# Mutations at the interface of a minibinder with 4a-hydroxytetrahydrobiopterin dehydratase

The target is 4a-hydroxytetrahydrobiopterin dehydratase from an unclassified Chloroflexota bacterium.

Target sequence: MPENETRLDEVALASLLSSETGWIRDGGSLVKTFTFKGFKGAVSFVSRVAEAASAANHHPDIHLERYKTVRIVLTTHIAQGLTDADIDLARRIDAVERPPGS

Starting binder sequence: MSNEEVLDEWEEFLEKNKKVIEDVTIILKPSDDPKSDWAVDAFILPKKGEKLTDEMKAKGIDLLRKFMIMMGISPEVVKEVIEELKKQ

Co-folded model of the target and the binder:
Amino acid sequence: MPENETRLDEVALASLLSSETGWIRDGGSLVKTFTFKGFKGAVSFVSRVAEAASAANHHPDIHLERYKTVRIVLTTHIAQGLTDADIDLARRIDAVERPPGS
Amino acid sequence: MSNEEVLDEWEEFLEKNKKVIEDVTIILKPSDDPKSDWAVDAFILPKKGEKLTDEMKAKGIDLLRKFMIMMGISPEVVKEVIEELKKQ
Repeated sequence: MPENETRLDEVALASLLSSETGWIRDGGSLVKTFTFKGFKGAVSFVSRVAEAASAANHHPDIHLERYKTVRIVLTTHIAQGLTDADIDLARRIDAVERPPGS
Repeated sequence: MSNEEVLDEWEEFLEKNKKVIEDVTIILKPSDDPKSDWAVDAFILPKKGEKLTDEMKAKGIDLLRKFMIMMGISPEVVKEVIEELKKQ
């Protein structure tokens, strides 16, 4: 929907940022760093984030660095900032770090 | 090669070369190419004062290729990333 491509729920954003989720606003982006026990866990996470991004048709920058650290950067380029799509994917990324059924 | 074997080779490579390699960085970004969802940049960073041997570069490139294939990245993007890595 065209409206969803530019809409930003300010209450949802504030909730995401004020919680213990670890998401930080950096200008027009949301940023979070995930640290794993080793390379295998980090790669598994990158794969699951990539699947979630494709399903949402909204793609973050994914930085696998220091072999076990993954830094995710979310923004909506056509809105020149954050939208609900960024918030939704941020929550989905947190969910794929924590396996379903918890 | 299975995904588990690729990851095991990666861990062995990193452990074997701990004194020379500072980091391996892989970056996935949105792609404008209709054949792939992702553009990929990859870097092998030597420790201060160290240089990668030709053997280390070749092995690192081979492992990055296998990783990108494991991730489902298109052969065209894989080829481009490999060519850029060889320039480092």

All structures and effects on binding described here are computed predictions, not measurements.

## Helix 1, the strand edge and their neighbors

Trial 1 changes the binder's leucine 7 to methionine, isoleucine 26 to threonine and isoleucine 27 to methionine. Leu7, in helix 1, packs against target Lys40 and Val43. In strand 1, Ile26 forms a backbone hydrogen bond with target Leu64, and Ile27 rests on target His63. In predicted binding, the mutations make the binder inferior to the incumbent, the best design so far, which here is the starting sequence. The old contacts persist and Met7 also reaches target Phe39, so lost contacts are not the explanation. Flexible methionines and a more polar threonine may fit less snugly.

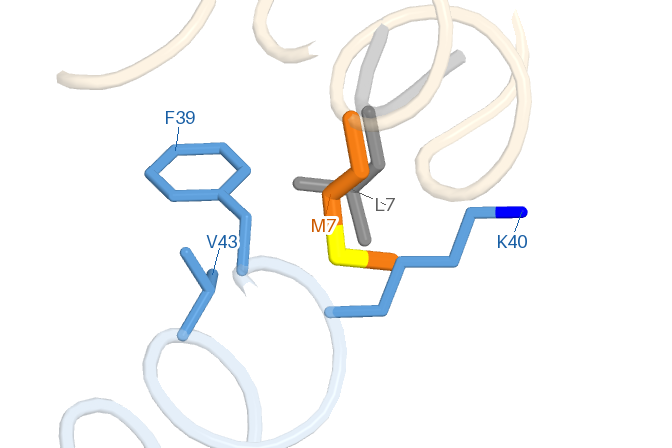
Leucine 7 to methionine beside target Phe39, Lys40 and Val43, with the old side chain gray, the new one orange and target residues blue. In every panel, a dashed line is a polar contact in that particular model; some don't hold up in repeat predictions, and the text doesn't count them.

Trial 2 changes lysine 29 to leucine, aspartate 37 to glutamate and tryptophan 38 to tyrosine. Lys29 touches target Asp61, while Asp37, in a loop, hydrogen-bonds to target Ser54 and touches His59. Trp38, in strand 2, lies against target Ala50, Ala53, His59, Pro60 and Ile62. The binder bearing these mutations is predicted to underperform the incumbent. Leu29 and Glu37 keep their partners, but Tyr38 retains only Ala50 and His59. Its smaller ring probably underfills this largely nonpolar patch.

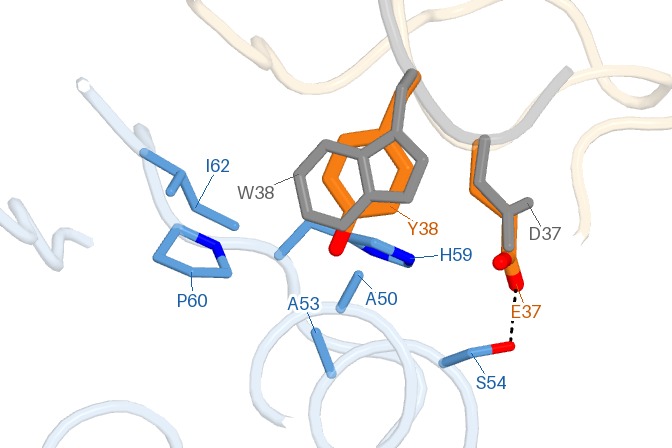
Tryptophan 38 to tyrosine and aspartate 37 to glutamate, with target Ala50, Ala53, Ser54, His59, Pro60 and Ile62.

Trial 3 changes leucine 7 to isoleucine, isoleucine 26 to histidine and aspartate 37 to histidine, at the contacts with target Lys40 and Val43, Leu64, and Ser54 and His59, respectively. With these in place, the modelled binder binds far worse. Ile7 and His26 keep the old contacts, but His37 loses the bond to Ser54, and binder Glu4 loses its salt bridge with target Lys40. These losses may contribute, as may a polar ring beside Leu64.

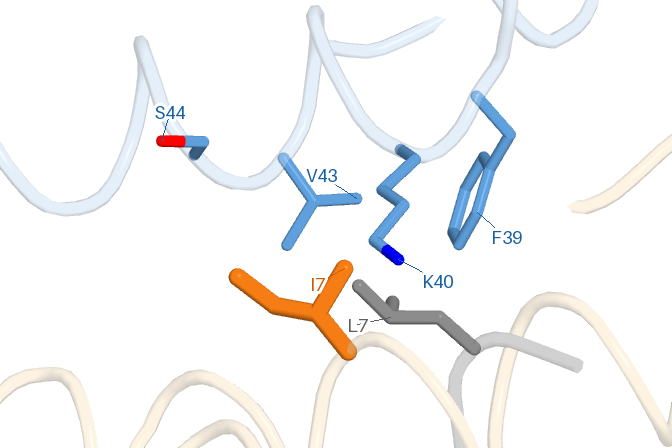
Leucine 7 to isoleucine, with target Phe39, Lys40, Val43 and Ser44.

Trial 4 changes aspartate 23 to glutamate and isoleucine 27 to lysine. Asp23, in strand 1, packs against target Arg66 and hydrogen-bonds to its backbone, and Ile27 covers target His63. The predicted effect on binding is unfavorable. Lys27 still touches His63, but Glu23 contacts Arg66 without the hydrogen bond, and binder Trp38 slips off target Pro60. Glutamate preserves the charge, yet its extra methylene probably misplaces the carboxylate.

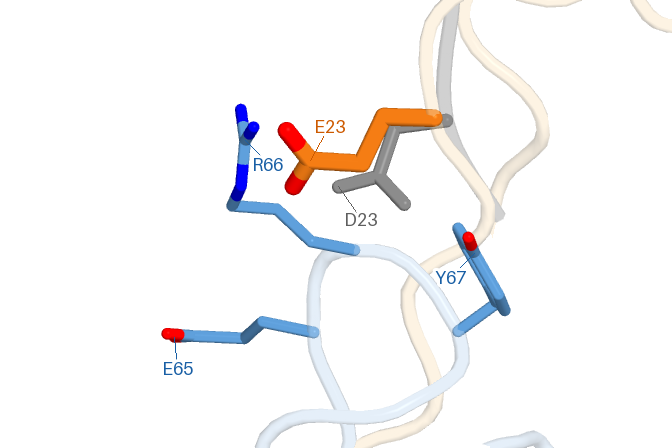
Aspartate 23 to glutamate, with target Glu65, Arg66 and Tyr67.

Trial 5 changes leucine 7 to isoleucine, aspartate 23 to serine and phenylalanine 67 to tyrosine. Leu7 and Phe67, the latter in helix 2, both pack against target Val43, while Asp23 holds target Arg66. Relative to the incumbent, predicted binding deteriorates. Ile7 adds target Phe39 and binder Tyr67 stays on Val43, but Ser23 only grazes Arg66. Together with trial 4, this suggests that both the length and the carboxylate of aspartate matter, although neither trial isolates the position.

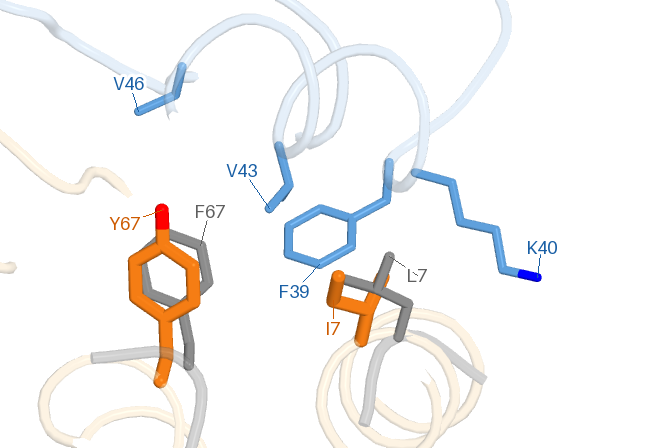
Leucine 7 to isoleucine and phenylalanine 67 to tyrosine, with target Phe39, Lys40, Val43 and Val46.

## Helix 2, the loop and the strand pairing

Trial 6 changes serine 36 to tyrosine and methionine 71 to glutamate. Ser36, in the loop, has no stable target contact, and Met71, in helix 2, packs against target Val46 and Ser47. Per the model, the pair probably enhances recognition of the target, and this variant becomes the incumbent. Glu71 gives up Val46 but hydrogen-bonds to Ser47, and binder Ile26 now packs against target Leu64. A carboxylate is a plausible match for the serine hydroxyl. Tyr36 makes no lasting contact, though an indirect contribution cannot be excluded.

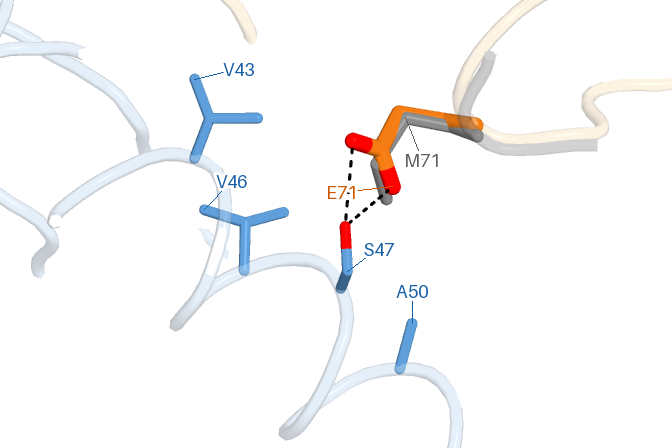
Methionine 71 to glutamate, with target Val43, Val46, Ser47 and Ala50.

Trial 7 changes isoleucine 27 to valine and leucine 28 to isoleucine. Ile27 lies on target His63, and Leu28 pairs with target Ile62 through a backbone hydrogen bond. In terms of predicted binding, the mutations leave the binder inferior to the incumbent. Both interactions survive, so the contacts offer no explanation. Valine may cover less of His63, or the earlier branch point of isoleucine may fit less well at position 28.

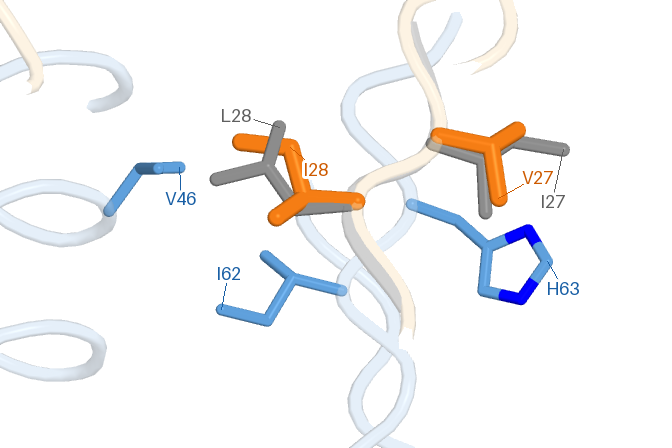
Leucine 28 to isoleucine and isoleucine 27 to valine, with target Val46, Ile62 and His63.

Trial 8 again changes leucine 28 to isoleucine, now with isoleucine 27 to histidine, at the same contacts with target Ile62 and His63. The binder bearing this pair is expected to underperform the incumbent. Both residues keep their partners, but binder Lys29 no longer touches target Asp61. The shared Ile28 could account for this result and the previous one, but position 27 changes in both.

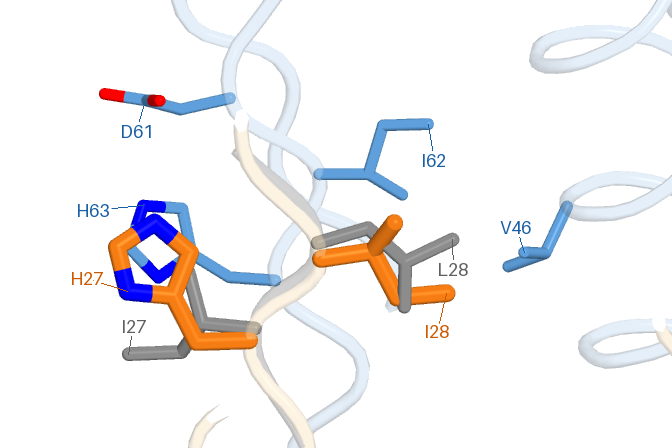
Leucine 28 to isoleucine and isoleucine 27 to histidine, with target Val46, Asp61, Ile62 and His63.

Trial 9 changes aspartate 37 to glutamine and tryptophan 38 to lysine. In the incumbent, Asp37 touches target His59, and Trp38 spans target Ala50, Ala53, His59, Pro60 and Ile62. With these mutations in place, the binder is predicted to bind far worse. No reliable bound arrangement emerges, so new contacts cannot be assigned. A slender, charged lysine is probably a poor substitute for the broad indole, consistent with the milder decline in the variant carrying tyrosine.

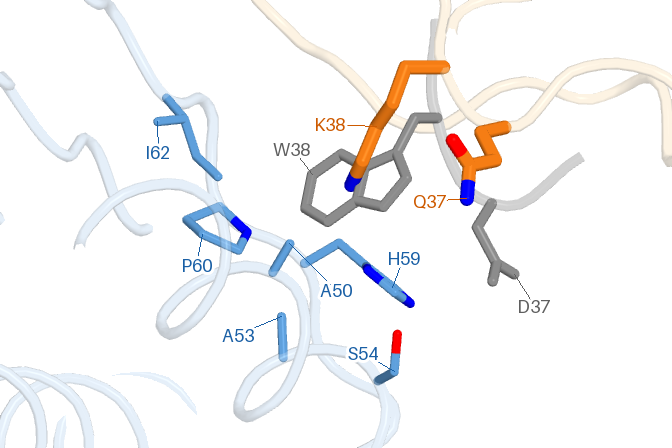
Tryptophan 38 to lysine and aspartate 37 to glutamine, with target Ala50, Ala53, Ser54, His59, Pro60 and Ile62.

Trial 10 changes glutamate 11 to arginine, leucine 28 to glutamate and glutamate 71 to lysine. Glu11, in helix 1, packs against target Phe39, Leu28 pairs with target Ile62, and Glu71 bonds to target Ser47. The computed effect on binding is strongly unfavorable. The binder's placement is again too uncertain to yield contacts. Each mutation is a plausible cause: Arg11 brings positive charge near target Lys40, Glu28 puts a charge beside nonpolar Ile62, and Lys71 removes the carboxylate that engages Ser47.

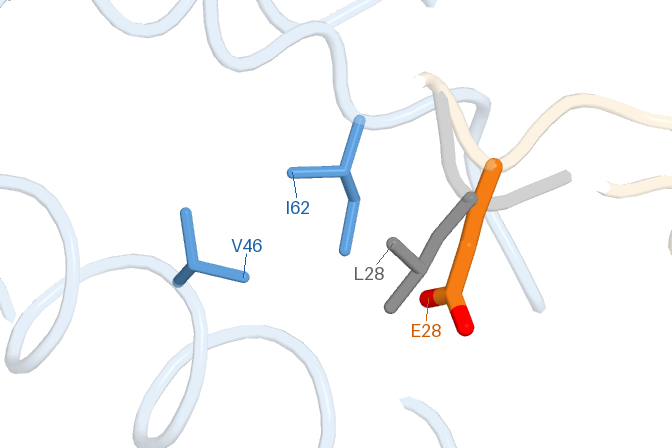
Leucine 28 to glutamate, with the variant overlaid on the incumbent's pose beside target Val46 and Ile62.

Trial 11 changes aspartate 8 to glutamate and isoleucine 27 to valine. Asp8, in helix 1, forms a salt bridge with target Lys40, and Ile27 rests on target His63. Against the incumbent, modelled binding deteriorates. Val27 keeps its contact, whereas Glu8 has no stable partner. The longer acid may be poorly placed for Lys40, but Val27 also appears in trial 7 and may share the cost.

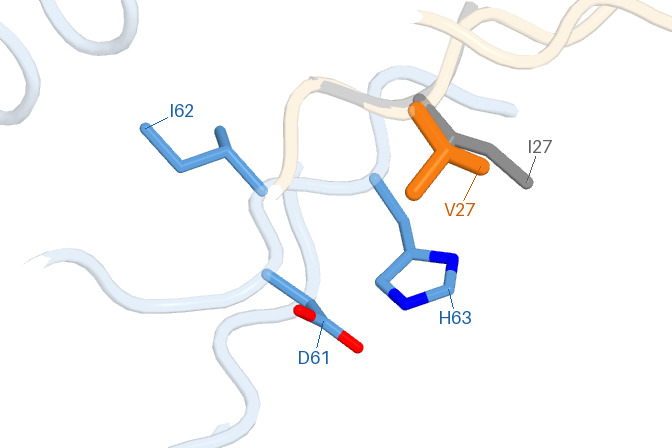
Isoleucine 27 to valine, with target Asp61, Ile62 and His63.

Trial 12 changes leucine 14 to glutamate, aspartate 23 to serine and glutamate 71 to aspartate. Leu14, in helix 1, packs against target Tyr67, while Asp23 and Glu71 hydrogen-bond to the target's Arg66 backbone and Ser47, respectively. According to the model, the set probably impairs recognition severely. Glu14 and Asp71 only brush their partners, Ser23 touches Arg66 without bonding, and binder Leu7 leaves target Val43. Glutamate likely suits an aromatic neighbor less than leucine does, and aspartate appears too short to reach Ser47.

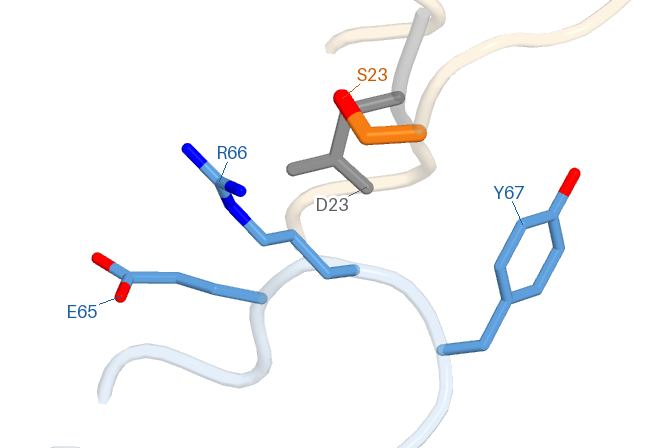
Aspartate 23 to serine, with target Glu65, Arg66 and Tyr67.

## The periphery of the interface

Trial 13 changes valine 24 to isoleucine and aspartate 33 to asparagine. Val24, in strand 1, only skims target Leu64 and Glu65, and Asp33, in the loop, has no stable contact. In predicted binding, the pair makes the binder superior to the incumbent, and both mutations are carried forward. The contacts are unchanged and do not explain the gain. Better packing within the binder or the removal of a loop charge may be responsible.

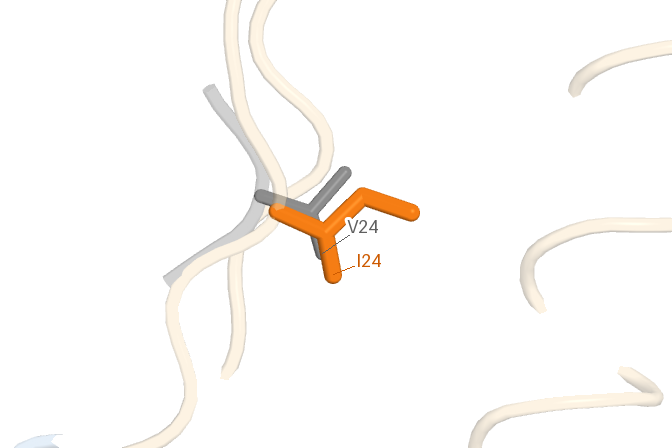
Valine 24 to isoleucine, with no target residue close enough to draw.

Trial 14 changes asparagine 3 to aspartate in helix 1 and alanine 39 to glycine in strand 2. Neither residue consistently touches the target. The binder bearing them is predicted to perform about like the incumbent, which is retained. The new residues also lack stable contacts, which fits the neutral result.

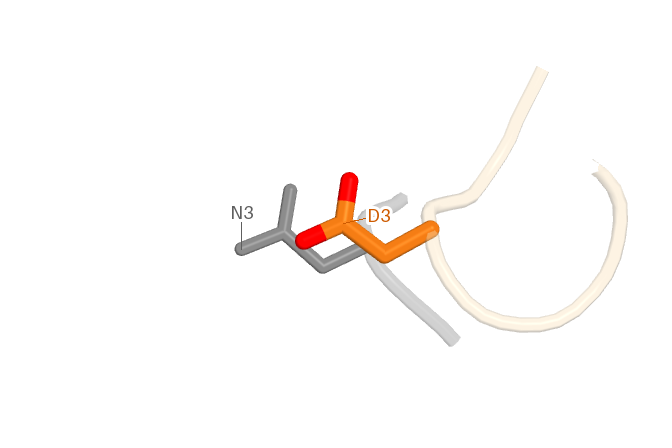
Asparagine 3 to aspartate, with no target residue within drawing range.

Trial 15 changes threonine 25 to isoleucine, alanine 39 to glycine and isoleucine 44 to methionine. Thr25, in strand 1, makes marginal contact with target Leu64 and Glu65, while the other two, in strand 2, have no steady partner. With these in place, the binder is predicted to bind better, and it becomes the incumbent. Ile25 packs against Glu65, whereas Gly39 and Met44 stay clear of the target. Isoleucine favors strand geometry and may cover the aliphatic part of Glu65, but its share cannot be separated from the others.

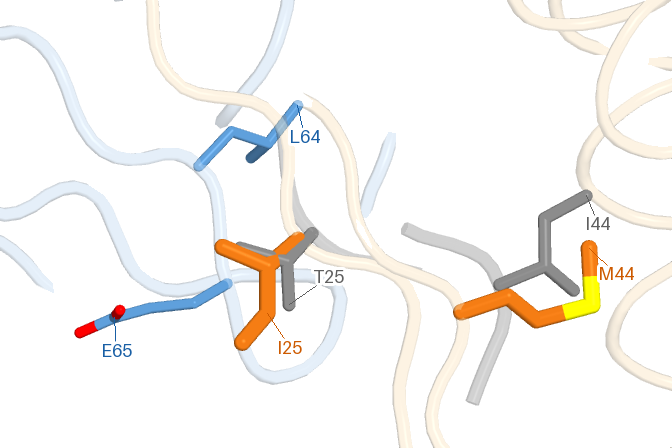
Threonine 25 to isoleucine and isoleucine 44 to methionine, with target Leu64 and Glu65.

Trial 16 changes glutamate 15 to lysine in helix 1 and leucine 85 to aspartate in helix 3. Neither has a stable target contact. The predicted effect on binding is strongly unfavorable. The new residues make no lasting contact either, and binder Asp37 loses target His59, which seems too little to explain the decline. Aspartate forms helices poorly and may disrupt the binder's core, and the charge reversal at position 15 may add to the cost.

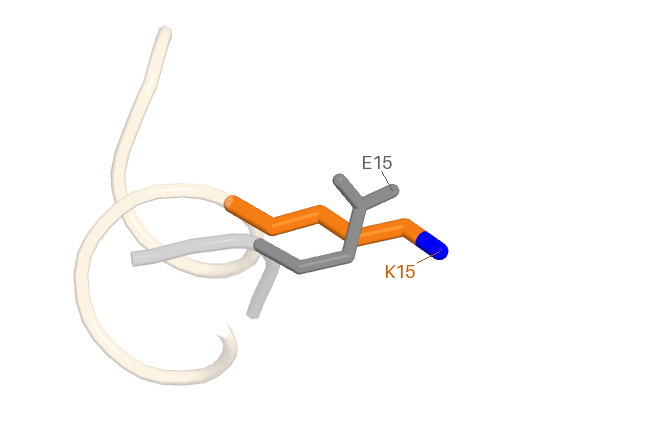
Glutamate 15 to lysine, with no target residue near enough to be shown.

## The interface as a whole

The best design overall comes from trial 15. It differs from the start by Ile24, Ile25, Asn33, Tyr36, Gly39, Met44 and Glu71, and it is predicted to bind far better, with a confidently modelled interface.

Final binder sequence: MSNEEVLDEWEEFLEKNKKVIEDIIIILKPSDNPKYDWGVDAFMLPKKGEKLTDEMKAKGIDLLRKFMIMEGISPEVVKEVIEELKKQ

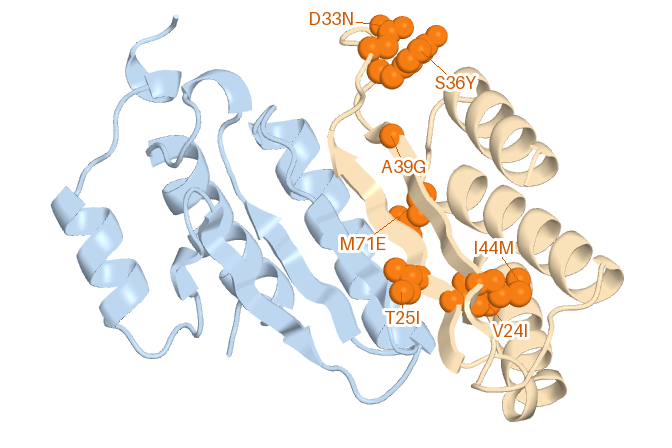
The final complex, with the target pale blue, the binder pale orange and side chains that differ from the start as orange spheres.

Because every trial combines mutations, preferences at single positions are inferences. The predictions favor a binder strand whose backbone pairs with target Leu64 and Ile62 through Ile26 and Leu28, with Ile25 and Ile27 covering target Glu65 and His63. They also favor a large aromatic, Trp38, on the patch between target Ala50 and Ile62. Nonpolar binder residues cover the remaining surface: Leu7 and Trp10 at target Phe39, Leu7 and Phe67 at Val43, Leu14 at Tyr67, and Pro30 at His59.

Around this packing, the predictions favor acids of the appropriate length. Binder Glu4, Asp8 and Glu11 form salt bridges with target Lys40, while Asp23, Asp37 and Glu71 hydrogen-bond to the target's Arg66 backbone, Ser54 and Ser47, respectively. They disfavor designs that shrink Trp38, put polar residues at positions 26 to 28, change the reach or charge of the contacting acids, or place a charge where a leucine may support the binder's fold.